Exploring a nanobody interface with cysteine desulfurase

The target is a cysteine desulfurase from Lactobacillaceae: MAFEKAVKLLGDTDTYTISSDIKSYALRDLGFTISKRGTYSYEAPLDQKSPFTPAARLKITVSPELDGFKMNTVNQSGTMSVNIFSHDRTAEFTEQLNFILANLIARDVLVKN

The starting nanobody, numbered sequentially along its chain, is: EVQLVESGGGLVQPGGSLTLSCAASGFKFNIGPVAWYRQAPGKKRELVAGIIPFNRLTYMDSVKGRFTISRDNAKNSVYLQMNSLRAEDTAVYYCATEYTRDGYAGTGSGGDTLWGQGTLVTVSS

Folding the sequences together gives this model.
């Protein structure tokens, strides 16, 4: 999919926007890896009890120009979106999601609308 | 060569302590998931302790309060401090991390799990 300036996760009511103050050093400090083409990638389990076989994961990519991003909550293989907000384990998954996003917001990567 | 090497296992009395170390070579740990697993003979490998993004810690119930996982990125190492050891803690202990598609260990990318060779802990009187 194309990089966008604003993203709403499947089933979420909140929208997140890439910050105009985003810096490459903040992405590196937060644990993003960079591809040969310069795309920044971050993935994290939302399932604290099964971090290597998580029922849901957060995926984020940021464009090399730092002007767009993609964000999705996905299944273990990363092949299909998962609506964590209607999931039986929503309290667990959304708690971890909100923790991760708060850290990204604190480092001026994202803005919550 | 990309690998994880565990050390620090051995024979210890019940109530004793051991510190396990896991050193990464050929890559750098980051803030991604790292964990210790254990496997006793005839049993499934089970998660003992893990570190997930932004240094959140998880422990299996039976080790909570007795074991502490930590990571020292400057030393490129992960540790498991094991206190108040019991006979049921006897197992081979493995460290693990998620291996990214570009060859770097990363956060929960759905890539292969990289395992060490294991270090044996025996708790016996």
């Amino acid at each position: 999919m194309a990089f966008e300036k604003a993203v709403k996760l499947l089933g979420d009511t909140d929208t997140y926007t890439i910050s105009s103050d985003i810096k490459s050093y903040a992405l590196r400090d937060l644990g993003f890896t960079i591809s040969k083409r310069g795309t920044y990638s971050y993935e994290a389990p939302l399932d604290q009890k099964s971090p290597f076989t998580p029922a849901a994961r957060l995926k984020i990519t940021v464009s090399p120009e730092l002007d767009g991003f993609k964000m999705n909550t996905v299944n273990q293989s990363g092949t299909m979106s998962v609506n964590i907000f209607s999931h039986d384990r929503t309290a667990e998954f959304t708690e971890q999601l909100n923790f991760i996003l708060a850290n990204l917001i604190a480092r001026d990567v994202l803005v919550k609308n | 060569e990309v690998q994880l090497v565990e050390s620090g296992g051995g024979l210890v009395q019940p109530g004793g302590s051991l510190t396990l170390s896991c050193a990464a070579s050929g890559f750098k740990f980051n803030i991604g998931p790292v964990a210790w697993y254990r496997q006793a003979p005839g049993k499934k490998r089970e998660l003992v302790a893990g570190i997930i993004p932004f240094n959140r810690l998880t422990y299996m119930d039976s080790v909570k309060g007795r074991f502490t996982i930590s990571r020292d990125n400057a030393k490129n190492s992960v540790y498991l401090q094991m206190n108040s050891l019991r006979a049921e803690d006897t197992a081979v202990y493995y460290c693990a991390t998620e291996y990214t598609r570009d060859g770097y260990a990363g956060t929960g990318s759905g890539g292969d799990t990289l395992w060490g060779q294991g270090t044996l802990v025996t708790v016996s009187s």

All structures and binding effects here are computed estimates that await experimental confirmation.

With glutamate 98 to aspartate, in the binder's CDR3 loop, predicted affinity stays put. Both side chains rest against the target's Phe52, so the shorter one appears sufficient. The starting design remains the current lead, and a substitution is carried forward only if it improves on the lead.

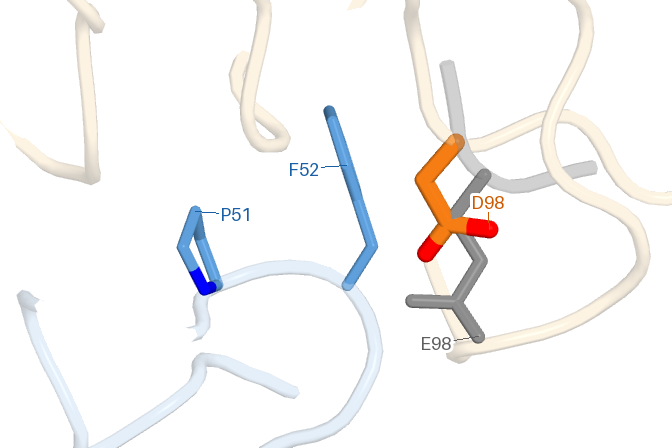
Glutamate 98 to aspartate, with the old side chain in gray, the new one in orange, and target Pro51 and Phe52 in blue. Here and below, any dashes link polar atoms that lie close in one sampled model; the text follows the consensus of the predictions, so the two can differ.

Serine 109 to glycine, also in CDR3, is probably a neutral change. Packing against target Glu43 and a backbone hydrogen bond to target Arg57 give way to glancing contacts. Binder Leu47 meanwhile meets target Lys49, which may compensate.

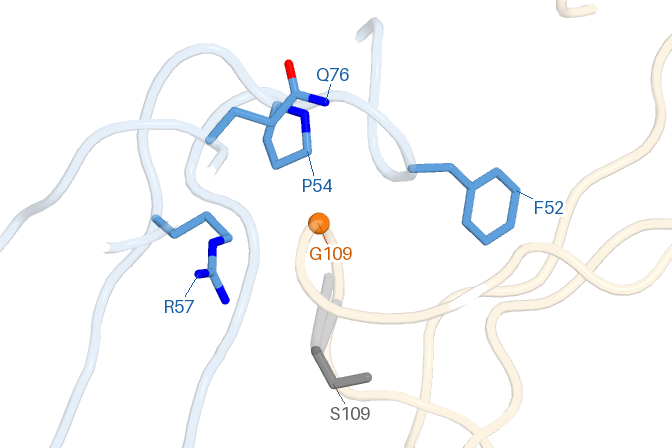
Serine 109 to glycine, overlaid near target Phe52, Pro54, Arg57 and Gln76.

For phenylalanine 54 to aspartate, in CDR2, the modelled interface is far worse than the current lead's. The ring sits among the target's Leu30, Phe99, Ile100 and Asn103, whereas the aspartate variant cannot be placed reliably. This largely oily pocket presumably offers little to offset the cost of burying a charge.

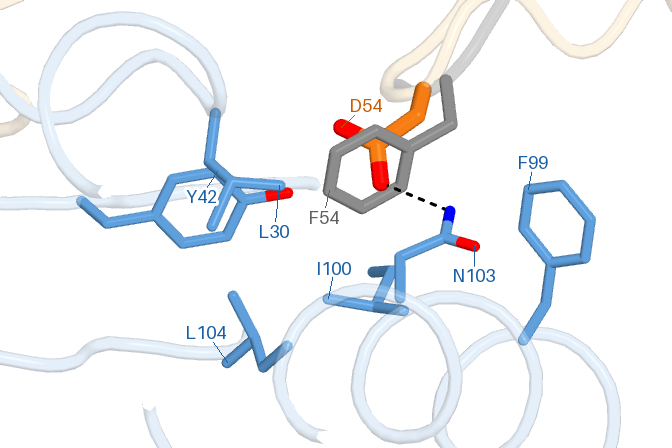
Phenylalanine 54 to aspartate, with target Leu30, Phe99, Ile100 and Asn103.

With glycine 110 to lysine, in CDR3, affinity is expected to hold steady. Lysine leans on target Arg57, which glycine only grazes. Backbone hydrogen bonds appear elsewhere while some packing is lost, for no apparent net benefit.

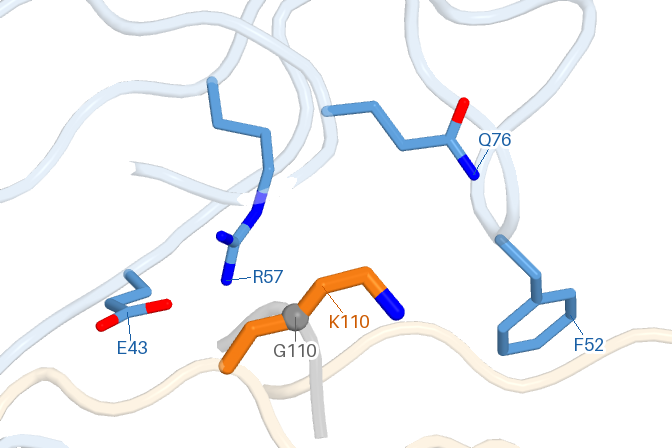
Glycine 110 to lysine, with target Glu43, Phe52, Arg57 and Gln76.

Asparagine 30 to aspartate, in CDR1, is predicted to be neutral. Asparagine only brushes target Gly31 and aspartate makes no consistent contact, so little seems at stake here.

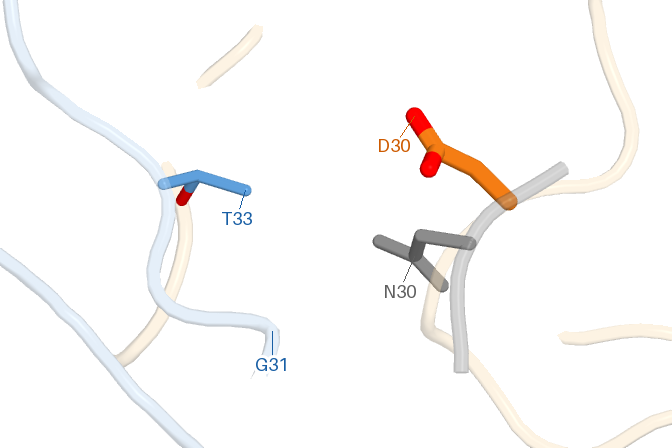
Asparagine 30 to aspartate, with target Gly31 and Thr33.

The interface with glycine 110 to aspartate is likely on a par with the current lead's. The new negative charge lies close to target Glu43, which should repel it. Binder Ser109, however, gains a hydrogen bond to that glutamate and packing against target Arg57, perhaps balancing the cost.

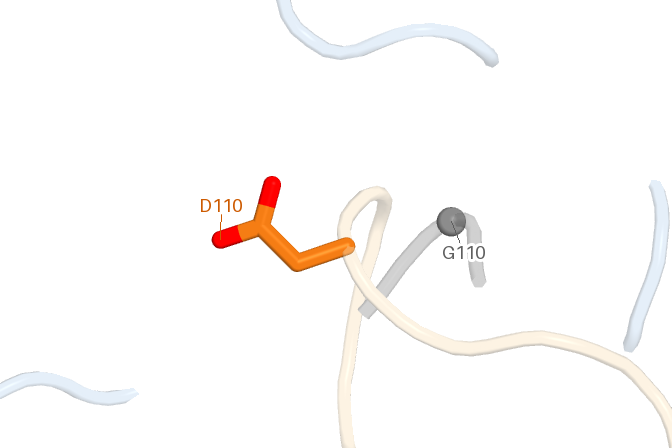
Glycine 110 to aspartate, with the old binder overlaid on the new pose.

With phenylalanine 54 to tyrosine, predicted affinity rises, and this variant becomes the current lead. The ring stays against target Leu30, Ile100 and Asn103, trading Phe99 for Tyr42 and Leu104. It also hydrogen-bonds to the target's Tyr42 and Leu30 backbone, suggesting that this oily pocket has polar partners for a hydroxyl. Next door, binder Pro53 gains a backbone hydrogen bond to target Gln96.

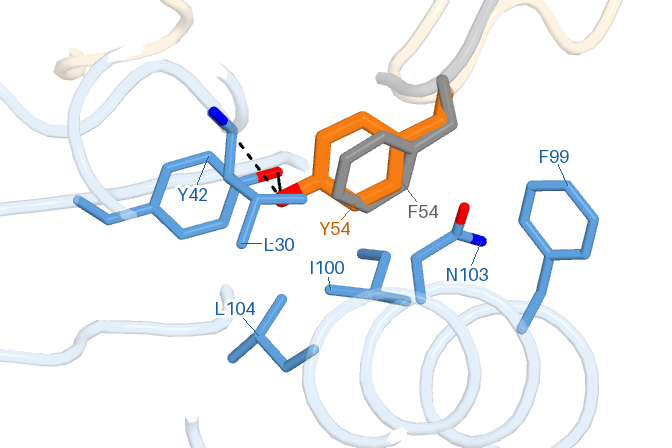
Phenylalanine 54 to tyrosine, with target Leu30, Tyr42, Ile100 and Leu104.

Proline 53 to phenylalanine, in CDR2, is predicted to make a far worse binder. Proline touches target Ala44 and makes the backbone bond to Gln96, but the variant has no dependable binding pose. The ring may be too bulky, or the loop may need proline's rigidity.

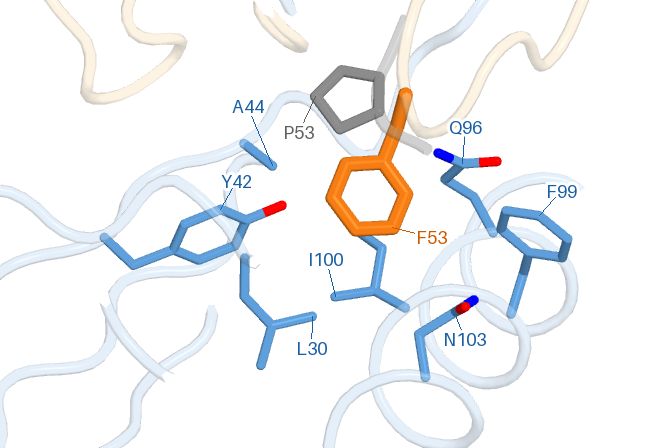
Proline 53 to phenylalanine, with target Tyr42, Ala44, Gln96 and Phe99.

For glycine 108 to alanine, in CDR3, the computed interface matches the current lead's. Glycine here only skims target Glu43, Ala44 and Arg57, and alanine skims Glu43 alone, so the methyl seems to disturb little.

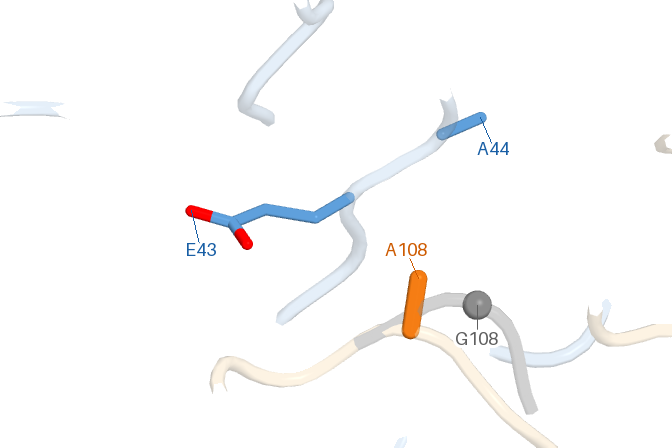
Glycine 108 to alanine, with target Glu43 and Ala44.

With arginine 56 to lysine, in CDR2, affinity is expected to stay about the same. Lysine keeps the salt bridge to target Glu95 and the contact with Phe99, exchanging a hydrogen bond to Gln96 for packing against Gln48. The shared positive charge may be what matters.

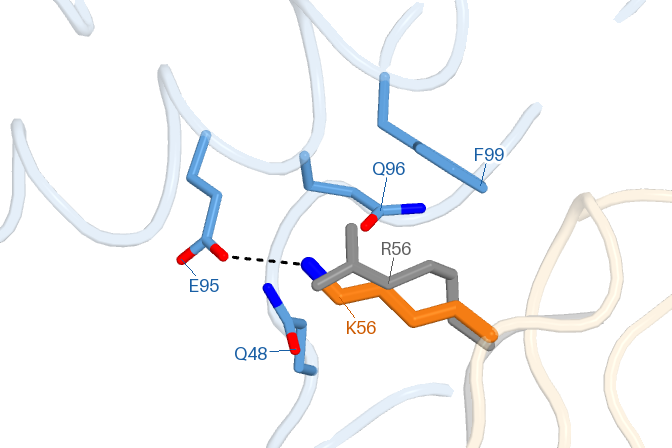
Arginine 56 to lysine, with target Gln48, Glu95, Gln96 and Phe99.

Proline 33 to isoleucine, in CDR1, is predicted to make a far better binder, and it joins Tyr54 in the current lead. Proline contacts target Phe52, while isoleucine reaches both Phe52 and Pro45, plausibly covering these nonpolar rings more fully. Changes elsewhere may contribute: binder Thr107 hydrogen-bonds to the target's Glu43 backbone, the binder's Gly108 backbone bonds to target Arg57, and binder Arg56 adds packing against target Glu95.

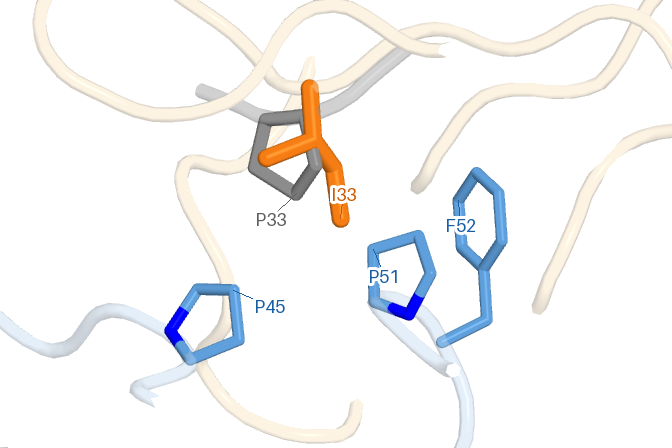
Proline 33 to isoleucine, with target Pro45, Pro51 and Phe52.

The interface with threonine 113 to valine, in CDR3, is likely equal to the current lead's. These similarly shaped side chains both lie against target Phe52, and threonine's hydroxyl appears dispensable.

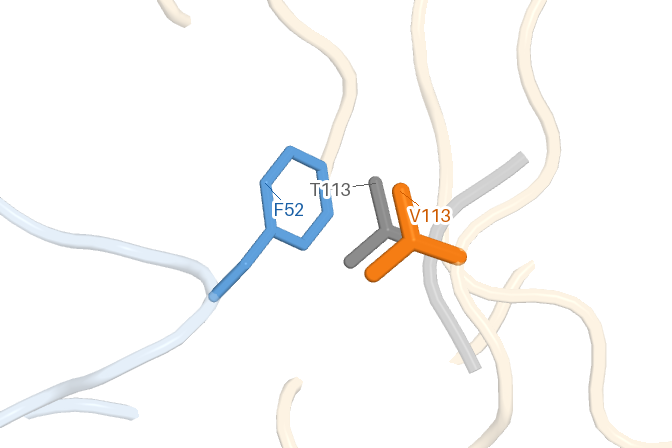
Threonine 113 to valine, with target Phe52.

With glycine 108 to valine, predicted affinity falls. Glycine's backbone hydrogen bond to target Arg57 disappears, leaving only faint contact with Glu43 and Arg57, and binder Thr107 comes away from target Tyr42. A branched side chain may prevent a loop shape that glycine adopts easily.

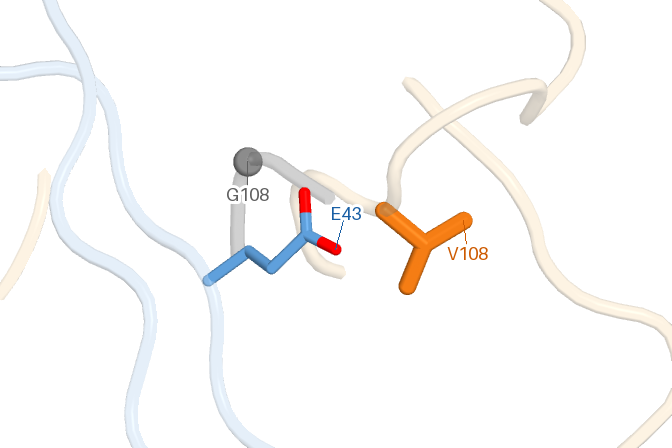
Glycine 108 to valine, overlaid near target Glu43.

Proline 53 to tryptophan gives a far worse binder in the prediction. Leaving target Ala44 and Gln96 behind, the new residue contacts Leu30, Tyr42, Phe99, Ile100 and Asn103. It hydrogen-bonds to target Tyr42, while binder Tyr54 loses both its bond and its packing there. The two rings seem to compete for one pocket.

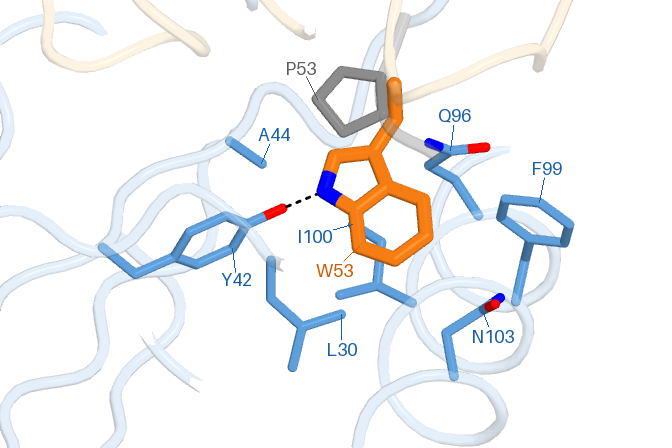
Proline 53 to tryptophan, with target Leu30, Tyr42, Phe99, Ile100 and Asn103.

For threonine 58 to asparagine, in CDR2, the modelled interface is about as good as the current lead's. Asparagine keeps the contact with target Gln48 and adds a hydrogen bond to its backbone. Such a bond may earn little if it merely replaces one to water.

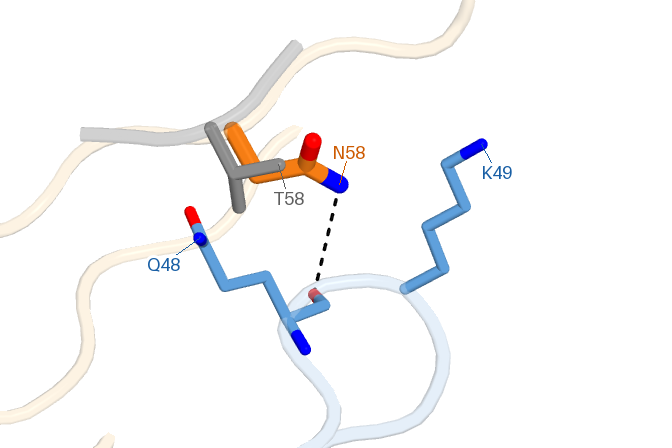
Threonine 58 to asparagine, with target Gln48 and Lys49.

With glycine 108 to isoleucine, affinity is expected to drop. Isoleucine reaches target Ala44, but the backbone bond to Arg57 goes, as does binder Thr107's packing against target Tyr42. The new contact apparently cannot repay those losses.

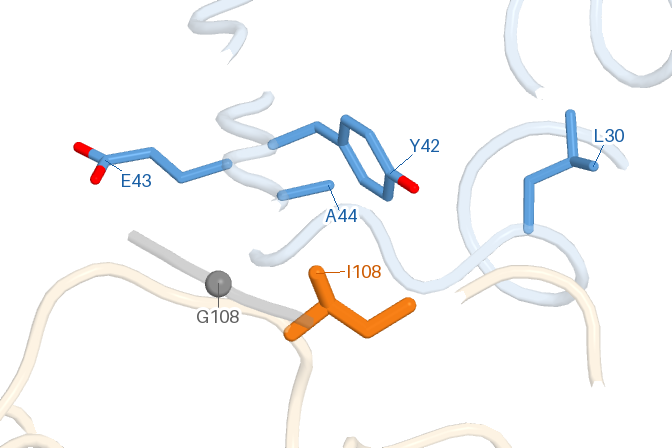
Glycine 108 to isoleucine, overlaid near target Leu30, Tyr42, Glu43 and Ala44.

Glycine 108 to histidine is also predicted to weaken binding. The bond to target Arg57 is lost again, and binder Thr107 and Ser109 lose their packing against target Tyr42 and Glu43, respectively. Since a polar ring fares like the oily side chains, bulk is the likelier problem.

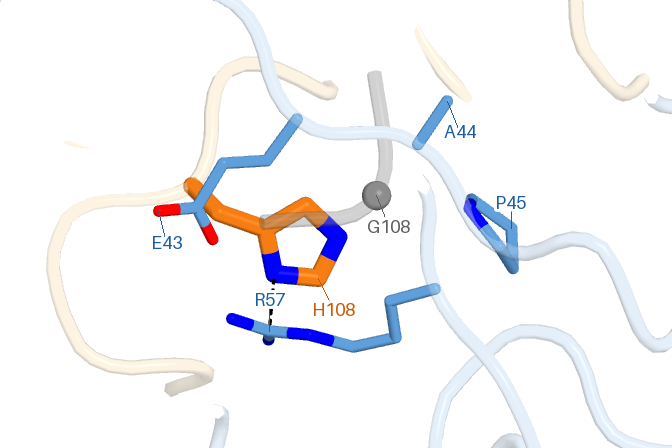
Glycine 108 to histidine, overlaid near target Glu43, Ala44, Pro45 and Arg57.

For isoleucine 52 to leucine, in CDR2, the computed interface is better than the current lead's, and the substitution is kept. Leucine retains target Gln48 and Pro51 but drops Gln96, so its own contacts do not explain the gain. The loop may settle better: binder Pro53, Tyr54 and Arg56 now meet target Pro45, Phe99 and Gln48, respectively, although some other packing is lost.

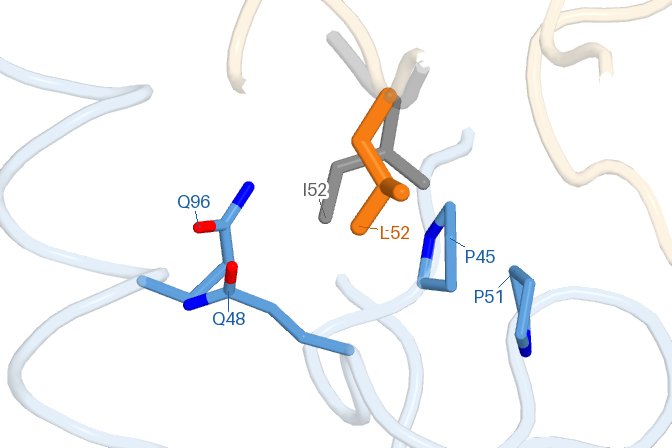
Isoleucine 52 to leucine, with target Pro45, Gln48, Pro51 and Gln96.

With tyrosine 54 to phenylalanine, predicted affinity stays about level, so tyrosine remains. The ring keeps target Leu30, Phe99, Ile100 and Asn103, but loses both hydrogen bonds and its contacts with Tyr42 and Leu104. Binder Ile31 regains target Leu30, which may compensate. The hydroxyl's earlier advantage thus seems to depend on the surrounding design.

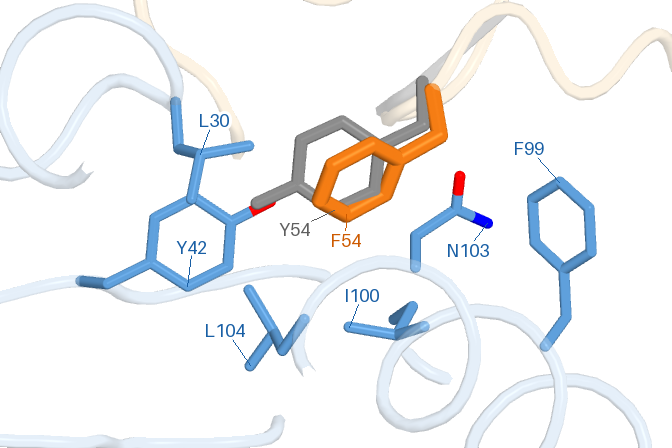
Tyrosine 54 to phenylalanine, with target Leu30, Tyr42, Phe99 and Leu104.

The best design combines proline 33 to isoleucine, isoleucine 52 to leucine and phenylalanine 54 to tyrosine, and is predicted to bind far better than the start: EVQLVESGGGLVQPGGSLTLSCAASGFKFNIGIVAWYRQAPGKKRELVAGILPYNRLTYMDSVKGRFTISRDNAKNSVYLQMNSLRAEDTAVYYCATEYTRDGYAGTGSGGDTLWGQGTLVTVSS

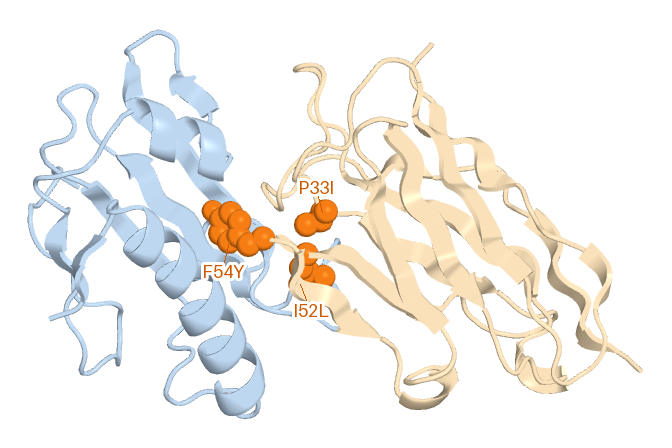
The final complex, with the target in pale blue, the binder in pale orange and the substituted side chains as orange spheres.

The predictions favor a binder that covers two largely nonpolar patches on this target. Around target Pro51 and Phe52, they prefer isoleucine to proline at binder position 33 and leucine to isoleucine at 52, with framework Ala35 and Tyr37 also touching the target's ring. In the pocket lined by target Leu30, Phe99 and Ile100, they favor an aromatic residue at binder position 54, with tyrosine matching or beating phenylalanine.

Around these patches, the predictions favor keeping the binder's compact Pro53, a positive arginine or lysine at 56 facing target Glu95, and Gly108, whose backbone reaches target Arg57. They argue against aspartate at 54, large aromatics at 53 and bulky side chains at 108, where alanine is tolerated in an earlier lead lacking that backbone bond. The substitutions tried at binder positions 30, 58, 98, 109, 110 and 113 make little predicted difference.